The target is a fucose-binding protein from Actinomycetes.

Target sequence: MLKGIDPRLSPDLLFLLAQMGHGDRLALVDRNYPAESAGVPVVRMDAVDLISSLEAVLSVFPVDTFVEHPVAGMNHVDTPDVVPEVQTAAFDLVNRVEGRDVGIERIERFAFYAAARECFVVVITGEDRPYGCVMLTKGVL

Starting binder sequence: QTADEKLLAFYRRAYRLRRRVLERFRAEHPDPNDPRAREYEAHIISQIIRLAEKVARLEAIVRAEQ

This is the structural model for those sequences.
Amino acid sequence: MLKGIDPRLSPDLLFLLAQMGHGDRLALVDRNYPAESAGVPVVRMDAVDLISSLEAVLSVFPVDTFVEHPVAGMNHVDTPDVVPEVQTAAFDLVNRVEGRDVGIERIERFAFYAAARECFVVVITGEDRPYGCVMLTKGVL
Amino acid sequence: QTADEKLLAFYRRAYRLRRRVLERFRAEHPDPNDPRAREYEAHIISQIIRLAEKVARLEAIVRAEQ
Repeated sequence: MLKGIDPRLSPDLLFLLAQMGHGDRLALVDRNYPAESAGVPVVRMDAVDLISSLEAVLSVFPVDTFVEHPVAGMNHVDTPDVVPEVQTAAFDLVNRVEGRDVGIERIERFAFYAAARECFVVVITGEDRPYGCVMLTKGVL
Repeated sequence: QTADEKLLAFYRRAYRLRRRVLERFRAEHPDPNDPRAREYEAHIISQIIRLAEKVARLEAIVRAEQ
């Protein structure tokens, strides 16, 4: 355990977060997400839900201020115009931590899978709610 | 796969992702006279150069292990 570091952040995740450059992306996804075949580094935070995982990540991760939409969410297949409640909670948390209204991109499910293959890391959370999937773009301090 | 080969694959991928960040940034910020955007672009380019050097060093290590 390290002073000043959220204890939910594993050494493997801290290493990957530190290696990410400005503009690289990470995804946090629910426990049903098909991450293992993507060829992307995968870290498990499956003892905690999406919001708890995001809180821990945001304690060390600066969200980008250069791109228009540094945060993304996966659209519901059947009702793409309705933001899943789990994502609304996640976006509210990002806004609160960043102290501003960050730009949100809404991404169709299979396009989200494609975008996640371009992420630096995919974090599998213990989230049971469907569409517990968001993506963050790393900024600078 | 050896530990060095895994590390090489990791940094090769990090290099490719960094180049894609540059491409997206340029597409979204095309004004050559925007000094804030050009400073950020230069930062991305410096990171690409550092990754290319790290990849080259790892490639030499992996070759020597064969």

All structures and effects described here came from computational prediction, not from measurement.

## Mutant 1: Phe10Thr and Leu17His

In the binder's first helix, Phe10 lay against target Phe15, Leu16, Gln19 and Phe120, and Leu17 against target Glu118 and Phe120. Carrying both swaps, the binder was predicted to interact far more weakly than the starting design, which remained the baseline. The mutant could not be placed with confidence. Two polar replacements probably covered this largely hydrophobic surface poorly.

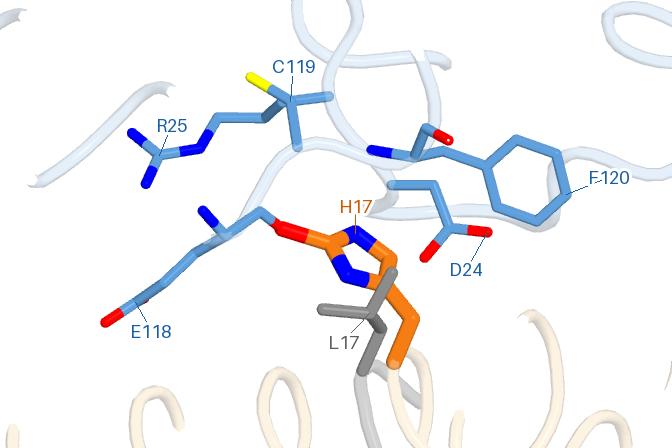
Leu17His near target Glu118 and Phe120, with the old side chain gray, the new one orange and target residues blue. Dashes in these pictures mark polar contacts in a single prediction; the description keeps to bonds found in a majority of the models.

## Mutant 2: Arg18Lys

Binder Arg18, in the first helix, hydrogen-bonded to the backbone of target Gly21 and His22 and formed a salt bridge with Asp24. The predicted outcome was a gain, and Lys18 entered the baseline. Lysine kept the His22 bond and the salt bridge, while binder Arg13 gained a bond to the target's Phe120 backbone. The smaller charged group may have let the helix settle better.

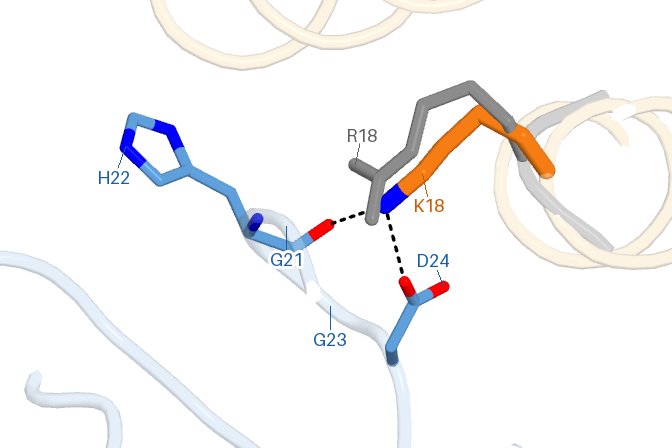
Arg18Lys beside target Gly21, His22 and Asp24.

## Mutant 3: Arg13His and Phe25Leu

Binder Arg13 touched target Val40 and Pro41 and bonded to the backbone of Cys119 and Phe120; binder Phe25 rested on target Phe66. The model indicated severely impaired binding. Leu25 still reached Phe66, and His13 kept the nonpolar contacts but neither backbone bond, a possible source of the loss.

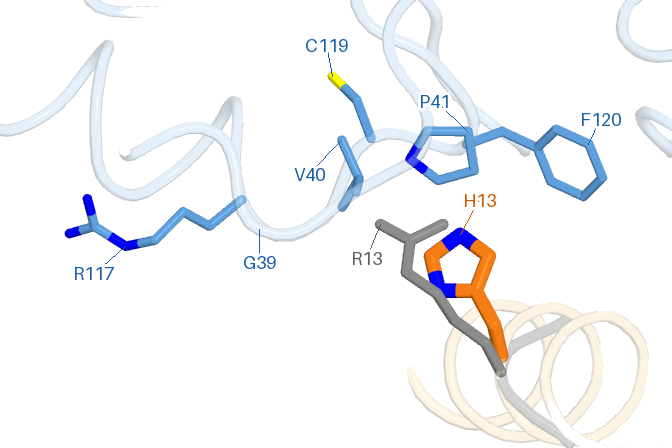
Arg13His near target Val40, Pro41, Cys119 and Phe120.

## Mutant 4: Arg13His

Here binder Arg13, with its bonds to the target's Cys119 and Phe120 backbone, was swapped alone. The predicted interaction was far weaker than the baseline's. Both bonds again disappeared, suggesting that in this setting the shorter histidine could not reach its partners. Phe25Leu was therefore not needed to explain the previous loss.

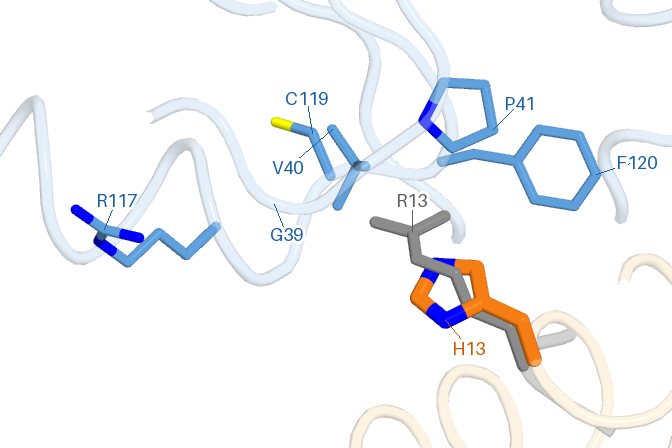
Arg13His with target Val40, Pro41, Cys119 and Phe120.

## Mutant 5: Lys18Gln and His43Asn

Binder Lys18 bonded to the target's His22 backbone and paired with Asp24, while His43, in the second helix, leaned on target His22. The computed result was a gain, and both swaps were kept. Gln18 retained the backbone bond, hydrogen-bonded to Asp24 and lay against Gly21 and Asp24. Asn43 hydrogen-bonded to His22. Neutral amides evidently suited this polar patch, though neither swap could be credited separately.

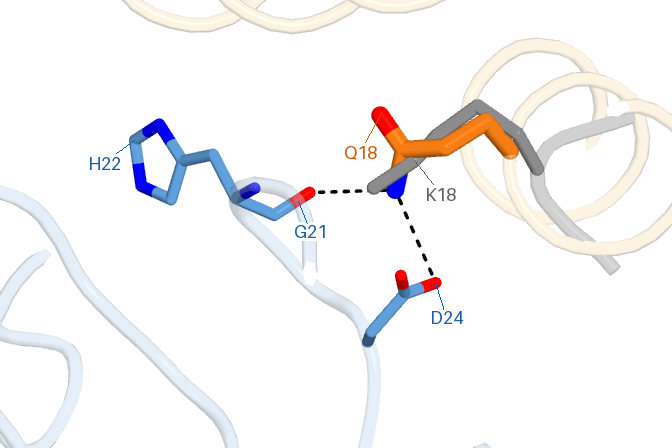
Lys18Gln beside target Gly21, His22 and Asp24.

## Mutant 6: Phe10Tyr, Leu17Val and Lys54Ala

Binder Phe10 sat among target Phe15, Leu16, Gln19, Pro41 and Phe120. Binder Leu17 touched target Glu118 and Phe120, and Lys54, in the second helix, only grazed target Gln19. Modelled binding was badly impaired, with no reliable docking. A hydroxyl in nonpolar surroundings or valine's shorter reach could have been responsible.

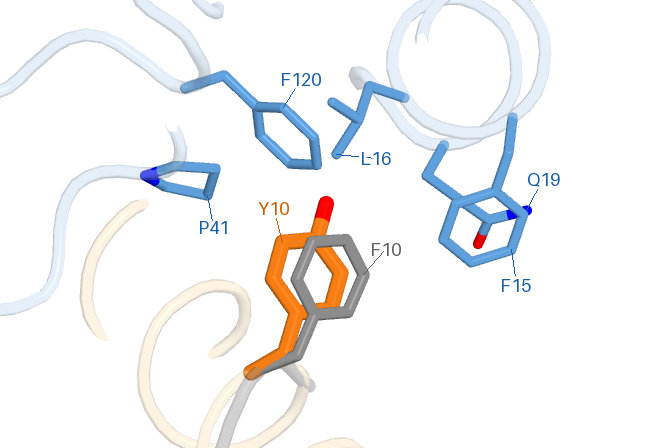
Phe10Tyr, overlaid on the baseline pose, among target Phe15, Leu16, Gln19, Pro41 and Phe120.

## Mutant 7: Tyr11Leu, Ala14Phe and Asn43Ala

Binder Tyr11 and Asn43 hydrogen-bonded to target Gln19 and His22, respectively, and Ala14 lay against target Phe120. The mutant was predicted to bind far more weakly than the baseline, and its position was uncertain. The swaps removed two hydrogen-bonding groups and added a ring where a methyl group had sufficed; any of these might have hurt.

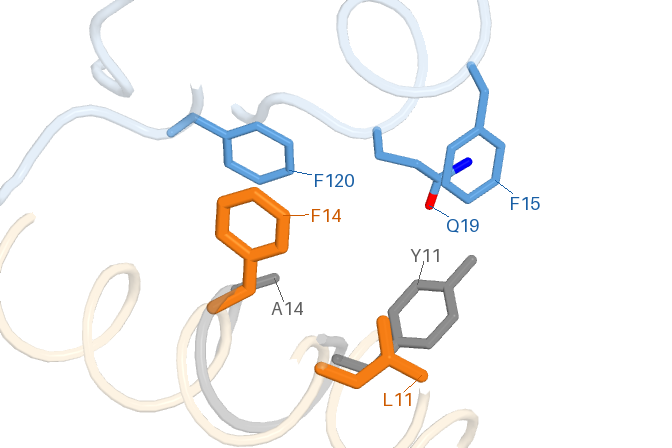
Ala14Phe and Tyr11Leu, overlaid on the baseline pose, near target Phe15, Gln19 and Phe120.

## Mutant 8: Phe10Leu, Arg13His and Val21Ile

Binder Phe10 occupied the patch around target Phe15 and Phe120. Binder Arg13 bonded to the backbone of target Gly39, Arg117, Cys119 and Phe120, and Val21 touched target Gly23. The predicted outcome was a gain, and all three swaps joined the baseline.

Leu10 kept contact with target Phe15, Leu16 and Phe120, and Ile21 extended to Asp24. His13 now made the Cys119 and Phe120 backbone bonds it had missed before, and lay against Val40, Pro41 and Phe120. Binder Leu7 reached target Phe15, although Tyr11 lost its bond to target Gln19. Perhaps the smaller Leu10 let histidine approach more closely, but the intervening swaps at 18 and 43 could also have helped.

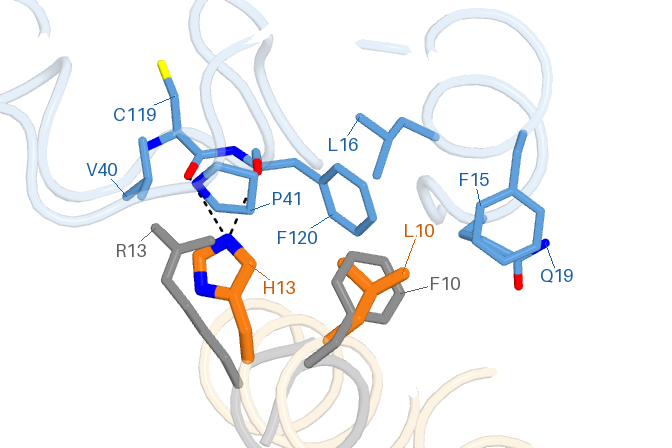
Arg13His and Phe10Leu among target Phe15, Leu16, Val40, Pro41, Cys119 and Phe120.

## Mutant 9: Arg20Pro and Arg36Lys

Binder Arg20 formed a salt bridge with target Glu118. Arg36, in the second helix, bonded to the target's Thr65 backbone and lay on Phe66. The model indicated greatly impaired binding. Pro20 made no lasting contact, and Lys36 merely brushed Phe66. Both anchors were thus lost, and proline may also have distorted the first helix.

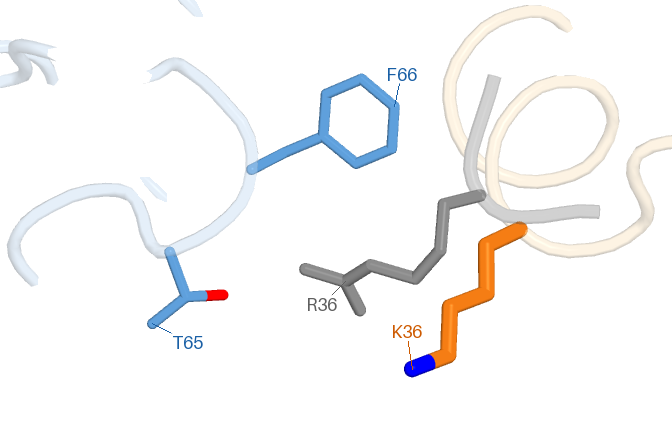
Arg36Lys beside target Thr65 and Phe66.

## Mutant 10: Gln18Phe

Binder Gln18 touched target Gly21 and hydrogen-bonded to Asp24 and the His22 backbone. With phenylalanine there, the predicted interaction was far weaker than the baseline's, and no dependable pose emerged. Arginine, lysine and glutamine could all donate hydrogen bonds to this loop, whereas a bulky ring presumably left its polar groups unsatisfied.

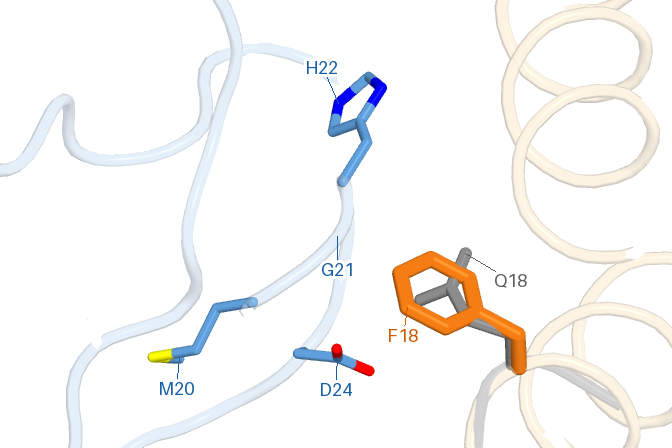
Gln18Phe, overlaid on the baseline pose, near target Gly21, His22 and Asp24.

## Mutant 11: Arg20Lys and Ile21Gly

Binder Arg20 lay along target Glu118 and paired with its charge, while Ile21 covered target Gly23 and Asp24. The computed outcome was a large loss. Lys20 kept the salt bridge but not the packing, and the binder's new Gly21 had no steady partner. Glycine probably left a gap and may have loosened the helix.

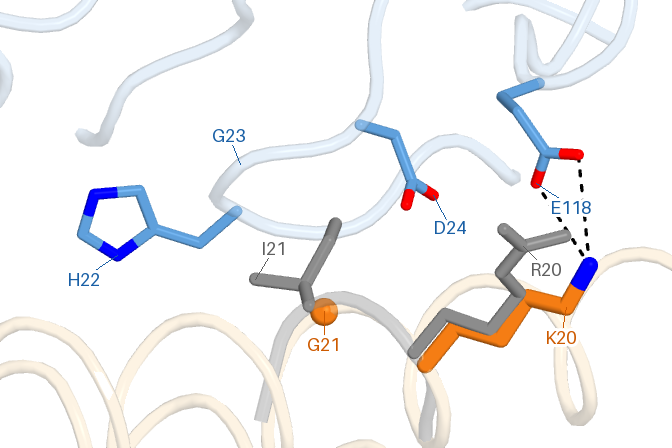
Ile21Gly and Arg20Lys near target Gly23, Asp24 and Glu118.

## Mutant 12: Leu17Phe

Binder Leu17 fitted against target Glu118 and Phe120. Predicted binding was severely impaired, and the mutant found no convincing placement. Since phenylalanine is also hydrophobic, shape was the likelier problem. The earlier losses with histidine and valine here, though confounded by other swaps, were consistent with a close fit for leucine.

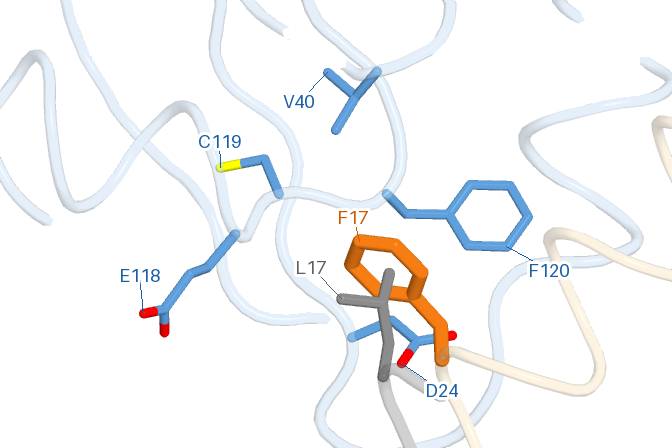
Leu17Phe among target Asp24, Val40, Glu118 and Phe120.

## Mutant 13: Ala14Phe

Binder Ala14 touched only target Phe120. Carrying this swap alone, the binder was predicted to interact far more weakly than the baseline. The ring reached target Phe15, Leu16, Gln19 and Phe120, and binder Tyr11 and Arg50 gained contacts with Gln19. However, binder Leu10 lost target Leu16 and Phe120, and Leu7 lost Phe15. The ring apparently made its contacts by displacing neighbors that had fitted better.

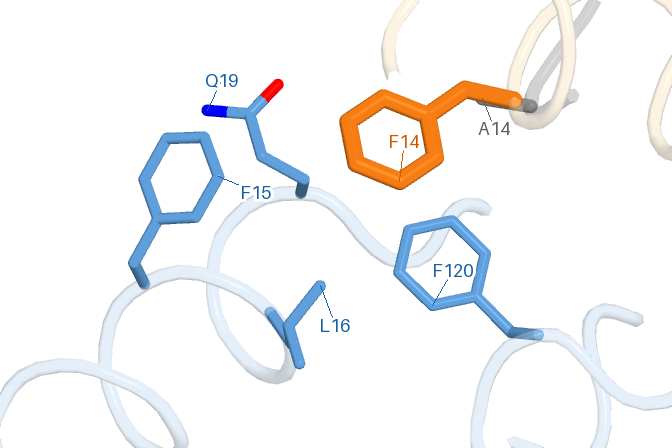
Ala14Phe among target Phe15, Leu16, Gln19 and Phe120.

## Mutant 14: Leu10Phe and Ile21Tyr

Binder Leu10 touched target Phe15, Leu16 and Phe120, and Ile21 touched target Gly23 and Asp24. The modelled outcome was a heavy loss, without a trustworthy pose. Phe10 had been accommodated in earlier baselines, so suspicion fell on the bulk of Tyr21, although Phe10 might have fitted poorly beside His13.

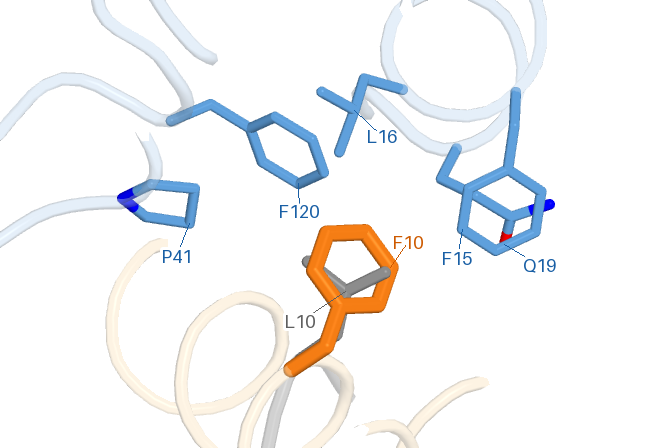
Leu10Phe among target Phe15, Leu16, Gln19, Pro41 and Phe120.

## Mutant 15: Arg20Met and Tyr40Asn

Binder Arg20 paired with target Glu118, and Tyr40, in the second helix, spanned target His22, Phe66 and Val67. The model indicated sharply impaired binding and could not settle the binder's position. Methionine lacks the charge for a salt bridge and asparagine the breadth of an aromatic ring, so either could have contributed.

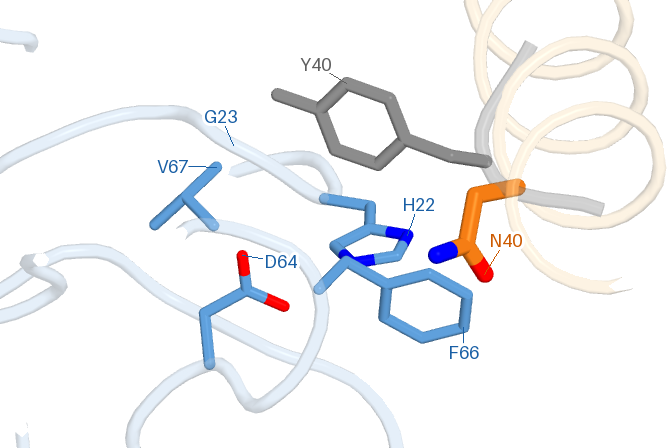
Tyr40Asn, overlaid on the baseline pose, near target His22, Phe66 and Val67.

## Mutant 16: Leu7Pro and His13Phe

Binder Leu7 rested on target Phe15, and His13 bonded to the backbone of target Cys119 and Phe120. The predicted interaction was much weaker than the baseline's, with the binding geometry unresolved. Phenylalanine's ring cannot make those bonds, and proline may have disrupted the start of the helix.

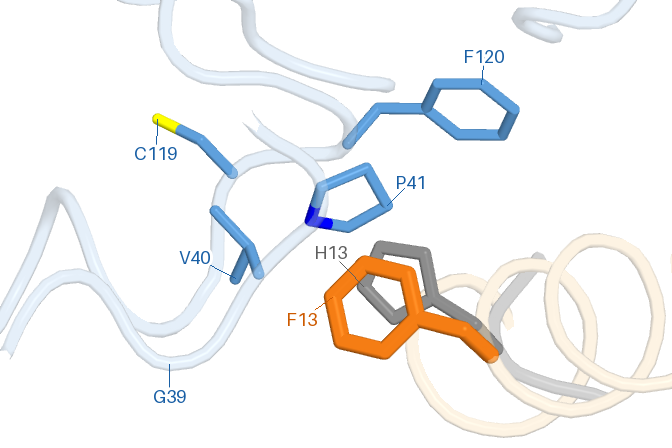
His13Phe near target Val40, Pro41, Cys119 and Phe120.

## Mutant 17: Arg20Lys, Pro35Arg and Glu39Ala

Binder Arg20 lay along target Glu118 in a salt bridge, whereas Pro35 and Glu39, in the second helix, had no stable target contacts. The predicted outcome was a loss. Lys20 again kept only the salt bridge, and the other new residues stayed clear of the target. Binder Tyr40 lost target Val67, and Asn43 no longer packed against target His22. Arginine's flat head may suit Glu118 better, but indirect effects through the second helix were also possible.

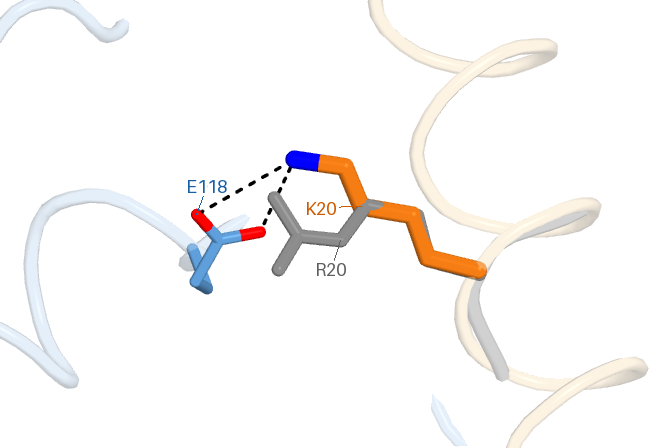
Arg20Lys beside target Glu118.

## What the target asks of a binder

Mutant 8 was the best design overall, with a confidently modelled interface and far better predicted binding than the start. It carried Phe10Leu, Arg13His, Arg18Gln, Val21Ile and His43Asn.

Final binder sequence: QTADEKLLALYRHAYRLQRRILERFRAEHPDPNDPRAREYEANIISQIIRLAEKVARLEAIVRAEQ

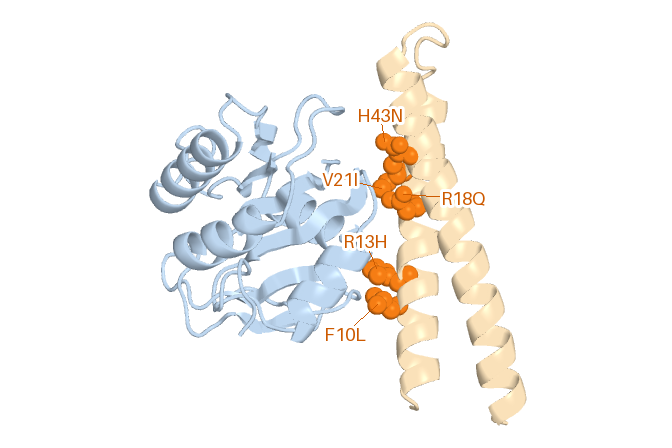
The final complex, with the target pale blue, the binder pale orange and side chains differing from the start as orange spheres.

The predictions favored a first helix with closely fitting nonpolar side chains: leucines at 7, 10 and 17 and a small alanine at 14 over the surface around target Phe15, Leu16 and Phe120, and isoleucine at 21 over target Gly23 and Asp24. Binder position 13 did best with a side chain bonding to the target's Cys119 and Phe120 backbone, which histidine managed only alongside other swaps. Position 18 called for a hydrogen-bond donor to target His22 and Asp24, not necessarily a charged one, and position 20 for arginine against target Glu118. In the second helix, Arg36, Tyr40 and Asn43 covered target Thr65, Phe66, Val67 and His22, though none was tested alone.

The clearest predicted changes to avoid were phenylalanines at binder positions 14, 17 and 18. Proline or glycine in the first helix also fared badly, though only in combinations. Overall, the models favored snug packing and satisfied polar groups over added bulk.